Antibody design against a bacterial molybdopterin synthase sulfur carrier subunit

The target, a bacterial molybdopterin synthase sulfur carrier subunit: MPRDLSRLCGKPRASRIQSSHRAEVFQNGDMKITVQLFASLRDAVGARELEIEAPESATPFQIAERLALQFPKLAPHLPSISFAVDGEFVPADVSLQQVKELALLPPVSGG

The starting antibody Fv, numbered sequentially along its heavy and light chains: VH: QVQLQQSRAELARPGASVKMSCKASGYTSDYLEIQWVKQRPGQALEWIGYIDINSGDKKNNQKFKDKATLTADKSSSTAYMQLSSLTSDDSAVYYCARFLKSDEYWGQGTTLTVSS VL: DIVLTQSPAILSVTPGDSVSLSCRASQSVSLFLHWYQQRSHESPRLLITYATALASGIPSRFSGNGSGTDFTLNINSVETEDFGMYFCQQRVDTPYTFGGGTKLEIK

Computed backbone of the complex, before any changes:
Amino acid sequence: MPRDLSRLCGKPRASRIQSSHRAEVFQNGDMKITVQLFASLRDAVGARELEIEAPESATPFQIAERLALQFPKLAPHLPSISFAVDGEFVPADVSLQQVKELALLPPVSGG
Amino acid sequence: QVQLQQSRAELARPGASVKMSCKASGYTSDYLEIQWVKQRPGQALEWIGYIDINSGDKKNNQKFKDKATLTADKSSSTAYMQLSSLTSDDSAVYYCARFLKSDEYWGQGTTLTVSS
Amino acid sequence: DIVLTQSPAILSVTPGDSVSLSCRASQSVSLFLHWYQQRSHESPRLLITYATALASGIPSRFSGNGSGTDFTLNINSVETEDFGMYFCQQRVDTPYTFGGGTKLEIK
Repeated sequence: MPRDLSRLCGKPRASRIQSSHRAEVFQNGDMKITVQLFASLRDAVGARELEIEAPESATPFQIAERLALQFPKLAPHLPSISFAVDGEFVPADVSLQQVKELALLPPVSGG
Repeated sequence: QVQLQQSRAELARPGASVKMSCKASGYTSDYLEIQWVKQRPGQALEWIGYIDINSGDKKNNQKFKDKATLTADKSSSTAYMQLSSLTSDDSAVYYCARFLKSDEYWGQGTTLTVSS
Repeated sequence: DIVLTQSPAILSVTPGDSVSLSCRASQSVSLFLHWYQQRSHESPRLLITYATALASGIPSRFSGNGSGTDFTLNINSVETEDFGMYFCQQRVDTPYTFGGGTKLEIK
């Protein structure tokens, strides 16, 4: 039997507004997306994972920008942030229709 | 390469309406949120609102709710702004723009002159 | 609406001078403050995004700092191409308001 997946998300308790793993970033969103945060982005938010509700037309960058309103330490990362879905990088400005998980990553080191 | 091409200058009489366009080209994205901005001669920029060409999602500055109507045509990737009940205060350059991470694209502007 | 107040209104300088332009917000805009340059008869050009980050293609003589309500655009060693209008804009809440501008002119 696989382990309970809720324990893989951790238990972040820093400055939560509503629930321990939710962020309310859009007023009229019907699509549930799990946002996975890595490296310095995870440190900026204080969580490995957040659940959000977003409009069907939401883009990766819109989500990141809205999260930075709630988590101000994320804002300096926005110009260089990268996004992935299902282990593959995606453009910042494409619709996430039918996407359930979105990874937010710092830029890949070239070197 | 993203480009925003705006419609040509307009000359209109008070009380009339005009509809100007902003055609987006050169992208692969299905997210095309177009901002509209007014600038009267020698004055600051005023944000009018935005519309996403593909979804139709929009937001207007309350100041312009009865002046400017934002629409879009997904098939031609074109955003439109209709200005109604024109007065001399509506004489301005109107820009469309697309905000991205660290890149922005601005149209060349459409000049509206309202002359009695 | 969030009001952005820019100062000074006019700044007269000689090429080679270093200058600072101020933008103050009526309430916190966090880091959601952007700086634009507008030369005569041109569309606005993004210089600084999110208060401190250079936009694509912008020379390193431009820099921004600040957060919350007080923001500064710095131009180190002004070049002749830098003369024109400078605007700040906030994008934390609609309407996405602009400041009144600072005119940078040759002395």

All structures and binding effects here come from computation rather than experiment.

Q: What happens with heavy Ser29Ile in CDR-H1 and light Phe32Ser in CDR-L1?

A: The pair is predicted to be strongly deleterious. In the parent sequence, heavy Ser29 hydrogen-bonds to the backbone of target Asp93, and light Phe32 lies against target Glu65, Ala68 and Leu69. The new design cannot be placed reliably, but isoleucine has no hydroxyl and serine cannot cover a helix as a ring does, so either loss could matter.

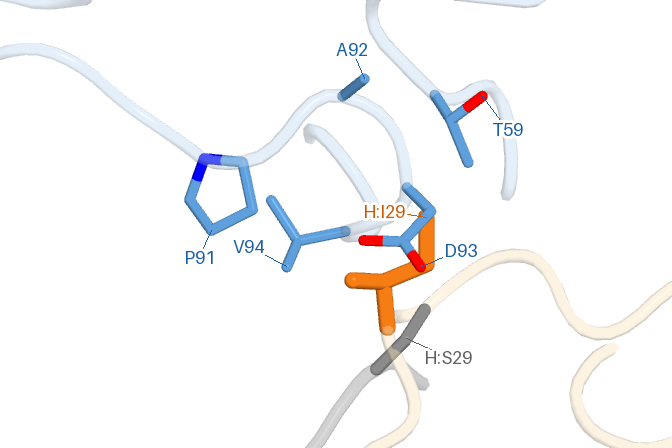
Heavy Ser29Ile overlaid on the parent structure near target Ala92, Asp93 and Val94, with the old side chain gray, the new one orange and target residues blue. Each close-up shows one of several predicted models, with close polar atoms joined by dashes; the text follows the consensus of the predictions, so the two can differ.

Q: How does heavy Lys101Tyr in CDR-H3 fare?

A: It ranks worse than the parent sequence. The lysine rests against target Phe61 and Pro79 and hydrogen-bonds to the backbone of target Ile81. A rigid ring may be unable to follow the path of that flexible chain, though the tyrosine's contacts are uncertain.

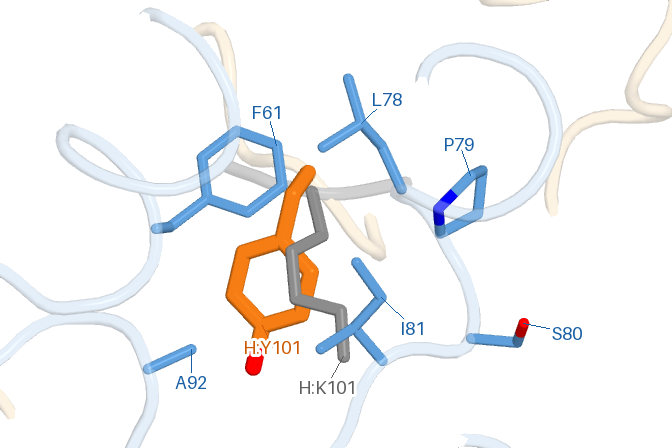
Heavy Lys101Tyr with target Phe61, Pro79 and Ile81.

Q: And heavy Arg98Tyr, in the same loop?

A: This change is predicted to be neutral and is not kept. Arginine forms a salt bridge with target Asp93, and tyrosine replaces it with a hydrogen bond. A polar partner seems to suffice here, even without a positive charge.

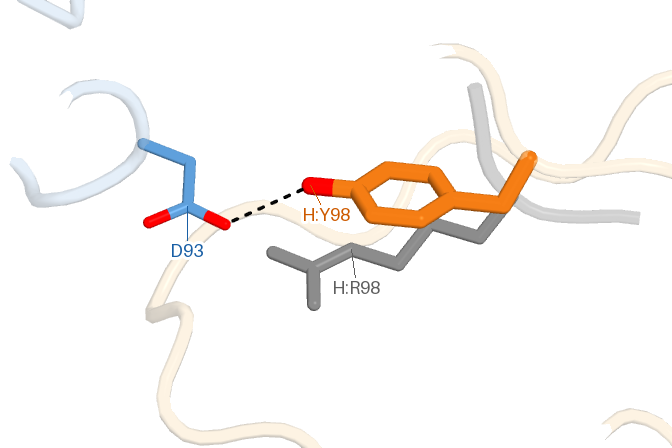
Heavy Arg98Tyr beside target Asp93.

Q: What about heavy Ser55Gln in CDR-H2 with light Phe32Leu?

A: The design is expected to be a weaker binder, and its position on the target is unclear. Heavy Ser55 has no stable contact to lose, so suspicion falls on light Phe32, whose ring may cover target Glu65, Ala68 and Leu69 better than leucine can. Neither change is tested alone, however.

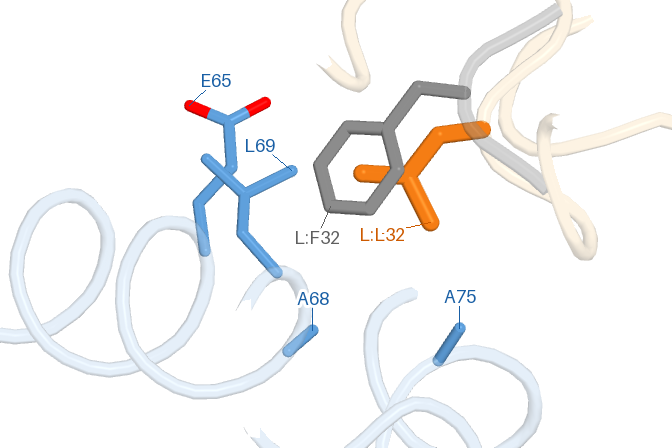
Light Phe32Leu with target Glu65, Ala68 and Leu69.

Q: What does heavy Leu100Ile do in CDR-H3?

A: It ranks about the same, so the parent sequence stays. Leucine only grazes target Asp93, while isoleucine sits against it and the antibody shifts. Pressing a hydrocarbon closer to a charged residue probably offers little.

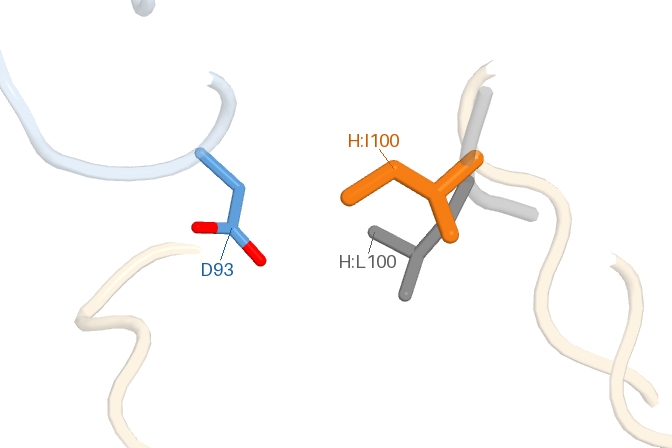
Heavy Leu100Ile next to target Asp93.

Q: What is the effect of light Leu31Tyr in CDR-L1?

A: It is predicted to be strongly beneficial, and this design becomes the parent sequence. Leucine touches target Ala75 and Pro76; tyrosine keeps both and also reaches target Pro72. Aromatic rings stack well against prolines, so broader coverage of this helical patch plausibly explains the gain.

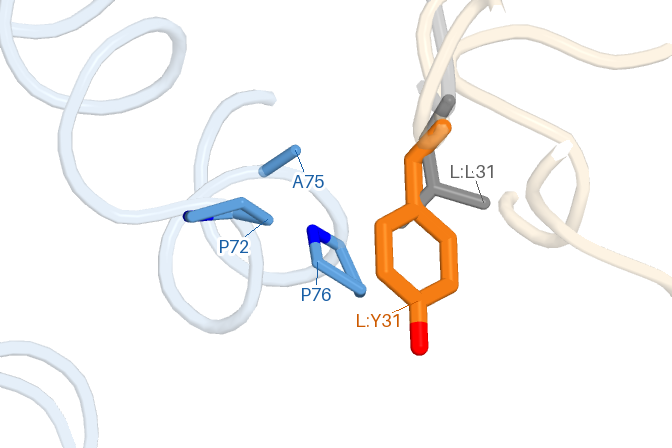
Light Leu31Tyr with target Pro72, Ala75 and Pro76.

Q: Suppose we combine heavy Leu100Ala, light Ser30Arg in CDR-L1 and light Thr49Gly in the framework?

A: The combination ranks far worse and yields no dependable model of the complex. In the parent sequence, heavy Leu100 now leans on target Asp93, light Ser30 brushes target Pro72, and light Thr49 meets target Pro79. Two changes remove contacting atoms while arginine adds bulk and charge, and any of them could be responsible.

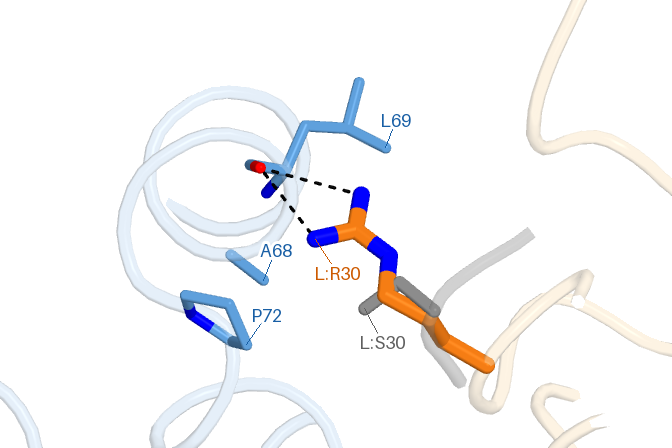
Light Ser30Arg near target Ala68, Leu69 and Pro72.

Q: How do light Tyr50Gly and Ala53Thr, both in CDR-L2, turn out?

A: A much weaker binder is expected. Light Tyr50 nestles among target Phe61, Ala75, Leu78 and Pro79 and hydrogen-bonds to target Glu65, while light Ala53 touches target Pro79. The new arrangement is unresolved, but glycine has no side chain to replace the tyrosine, which makes it the likelier cause.

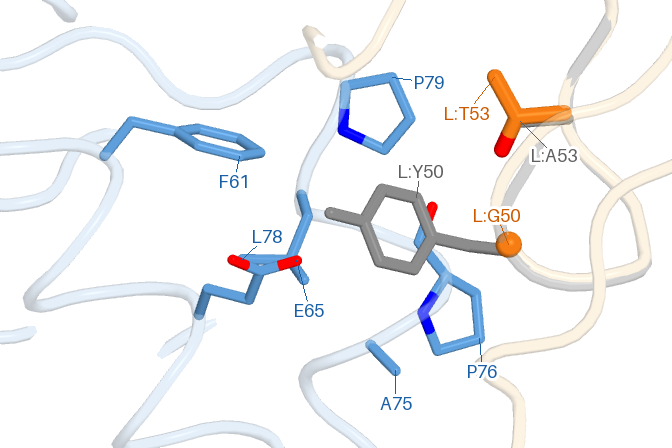
Light Tyr50Gly and Ala53Thr overlaid on the parent structure, with target Phe61, Glu65, Leu78 and Pro79.

Q: How do light Thr52Val and Ala53Val, in that same loop, turn out?

A: Together they rank better, and both enter the parent sequence. Light Thr52 only skims target Pro76, whereas valine settles against it. Light Val53 keeps the alanine's contact with target Pro79 and adds target Pro76. Extra methyl groups appear to suit these nonpolar rings, although the credit cannot be divided between the changes.

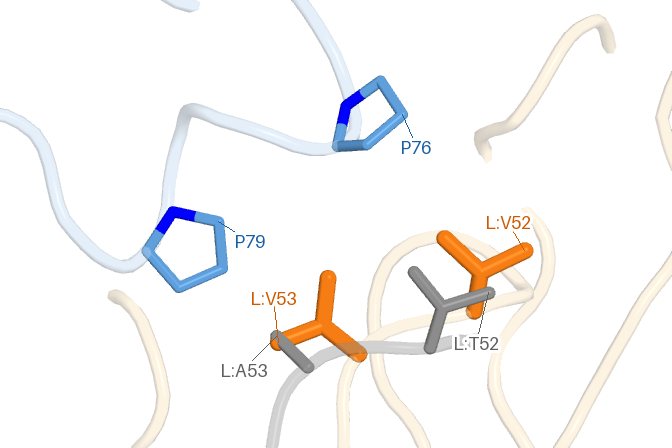
Light Thr52Val and Ala53Val with target Pro76 and Pro79.

Q: What follows from heavy Ser102Tyr in CDR-H3 and light Asp93Trp in CDR-L3?

A: These changes are predicted to be strongly deleterious. Tyrosine makes fuller contact with target Pro79 than serine does, and tryptophan reaches target Ser6 where aspartate has no regular partner. Meanwhile, heavy Leu100 loses its contact with target Asp93. These differences do not readily explain so large a drop.

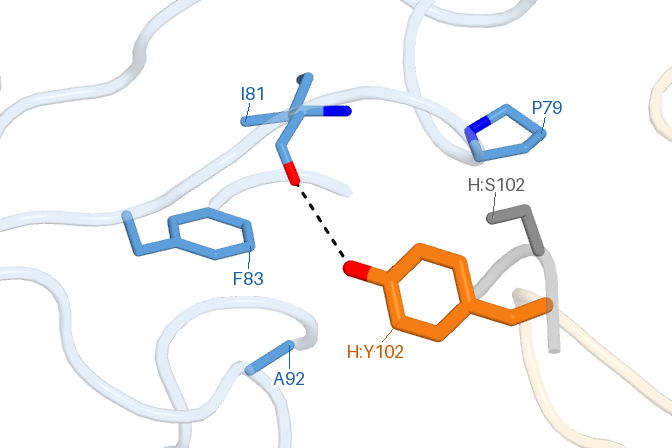
Heavy Ser102Tyr with target Pro79, Ile81, Phe83 and Ala92.

Q: Where does a design with heavy Asp30Glu in CDR-H1 and light Tyr96Leu in CDR-L3 rank?

A: It ranks worse. Glutamate preserves the aspartate's hydrogen bond to the backbone of target Ser95 but gives up contact with target Val94, and the antibody moves. Neither residue at light 96 steadily engages the target. The longer acid may fit less snugly, or the leucine may act indirectly.

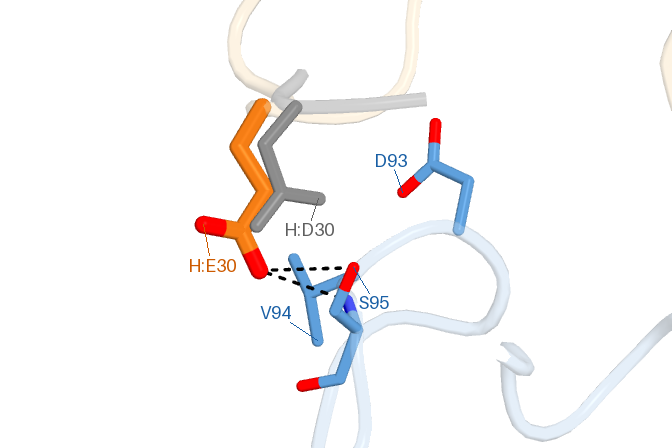
Heavy Asp30Glu alongside target Asp93, Val94 and Ser95.

Q: What if light Tyr50Phe comes with light Val92Ser and Tyr96Asp in CDR-L3?

A: The result is expected to be a much weaker binder. Phenylalanine retains the tyrosine's nonpolar contacts but cannot hydrogen-bond to target Glu65. Light 92 stays marginally in touch with target Leu69, and light Asp96 picks up target Met1 and Pro2. The missing hydroxyl is a reasonable suspect, but the accompanying changes may also contribute.

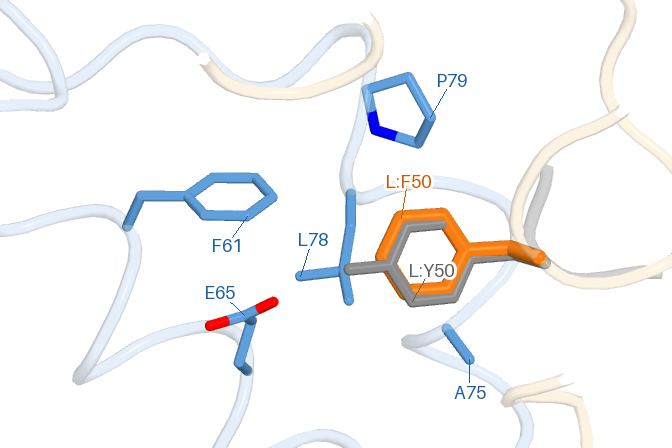
Light Tyr50Phe among target Phe61, Glu65, Ala75, Leu78 and Pro79.

Q: What does light Tyr50Gly do by itself?

A: Alone, it is predicted to be strongly deleterious, and the antibody has no clear placement. Glycine removes both the ring that fits among target Phe61, Ala75, Leu78 and Pro79 and the hydroxyl that meets target Glu65, and it may also loosen the loop. Here the effect can be assigned to this position.

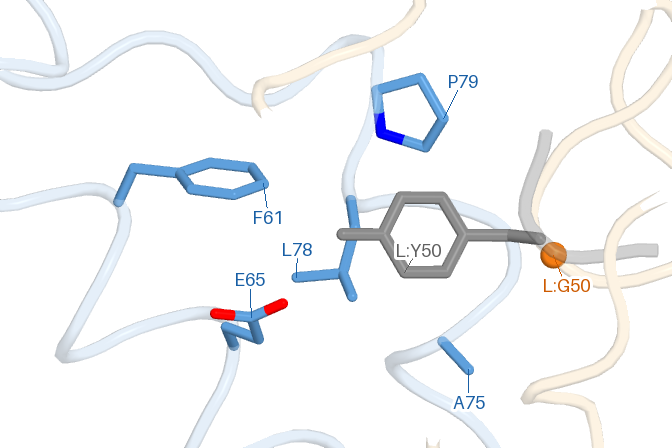
Light Tyr50Gly with target Phe61, Glu65, Ala75, Leu78 and Pro79.

Q: How about heavy Asp103His and Glu104Met in CDR-H3, with light Val92Ile?

A: This design is expected to be a stronger binder and becomes the parent sequence. Isoleucine rests on target Leu69, which the shorter valine scarcely reaches. Heavy 103 and 104 make no lasting target contact before or after, yet the antibody repositions. Heavy Tyr27 now touches and hydrogen-bonds to target Asp93, and heavy Asp30 bonds to that residue backbone to backbone. In exchange, heavy Arg98 loses its salt bridge, and heavy Tyr31 loses its contact with target Thr59 and its hydrogen bond to target Gln62. The isoleucine may help, as may removing two negative charges from a loop that approaches target Asp93, but neither effect is isolated.

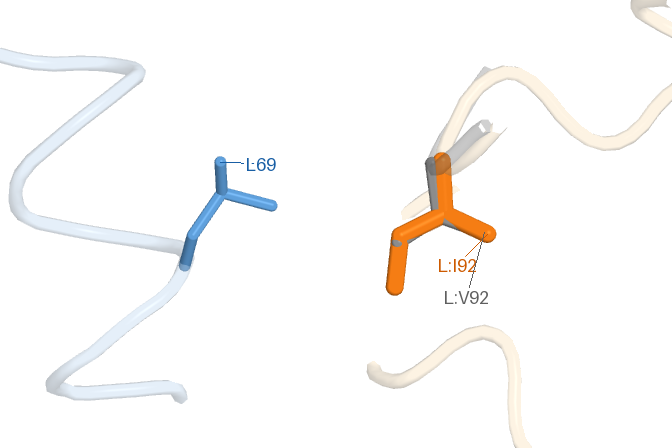
Light Val92Ile beside target Leu69.

Q: What comes of pairing heavy Ser102Tyr with light Tyr50Trp?

A: The pair ranks far worse, and its contacts cannot be modelled with confidence. Heavy Ser102 now sits against target Phe61 and Pro79, as light Tyr50 does, so enlarging both may crowd the site. Tryptophan also lacks the hydroxyl that bonds to target Glu65.

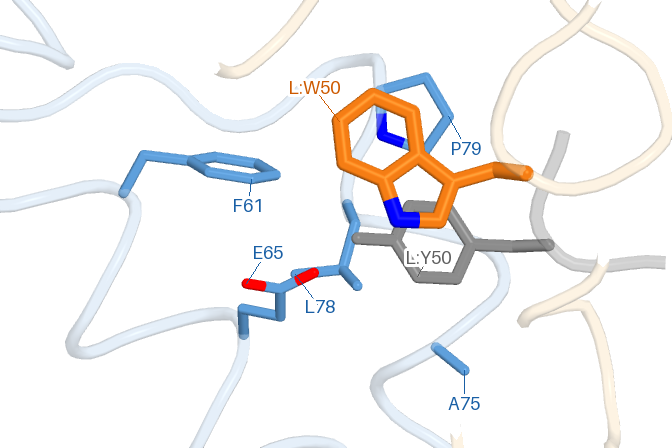
Light Tyr50Trp with target Phe61, Glu65, Leu78 and Pro79.

The best design overall carries light Leu31Tyr, Thr52Val, Ala53Val and Val92Ile with heavy Asp103His and Glu104Met, and it ranks far better than the start.

Its sequence: VH: QVQLQQSRAELARPGASVKMSCKASGYTSDYLEIQWVKQRPGQALEWIGYIDINSGDKKNNQKFKDKATLTADKSSSTAYMQLSSLTSDDSAVYYCARFLKSHMYWGQGTTLTVSS VL: DIVLTQSPAILSVTPGDSVSLSCRASQSVSYFLHWYQQRSHESPRLLITYAVVLASGIPSRFSGNGSGTDFTLNINSVETEDFGMYFCQQRIDTPYTFGGGTKLEIK

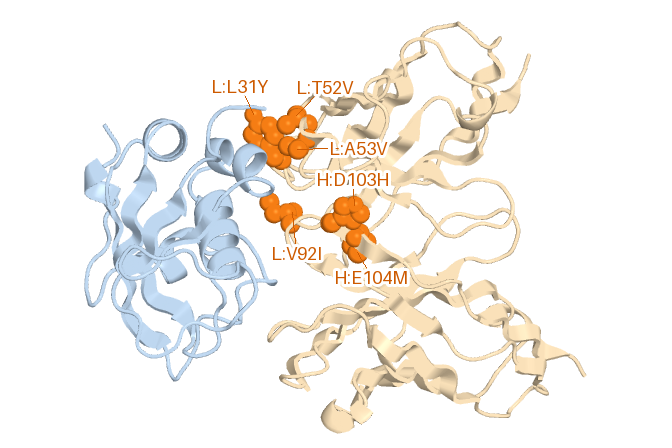
The whole final complex, with the target pale blue, the antibody pale orange and the changed side chains as orange spheres.

The predictions favor a binder whose light chain covers the target's nonpolar helical surface. Tyrosine at light 50 is central, offering a ring to target Phe61, Ala75, Leu78 and Pro79 and a hydroxyl to target Glu65. Tyrosine at light 31, spanning target Pro72 to Pro76, gives the clearest single gain. Valines at light 52 and 53 together suit target Pro76 and Pro79, while light Phe32 and Ile92 cover target Leu69, though their support comes from combined changes.

On the heavy chain, the predictions favor hydrogen-bonding residues, Tyr27, Ser29 and Asp30, along the target loop from Asp93 to Ser95. They also prefer lysine to tyrosine at heavy 101, whereas the salt bridge from heavy Arg98 appears dispensable. They argue against stripping the side chain from light 50 and, less directly, against other rings there, smaller residues at light 32 and a bulky ring at heavy 102.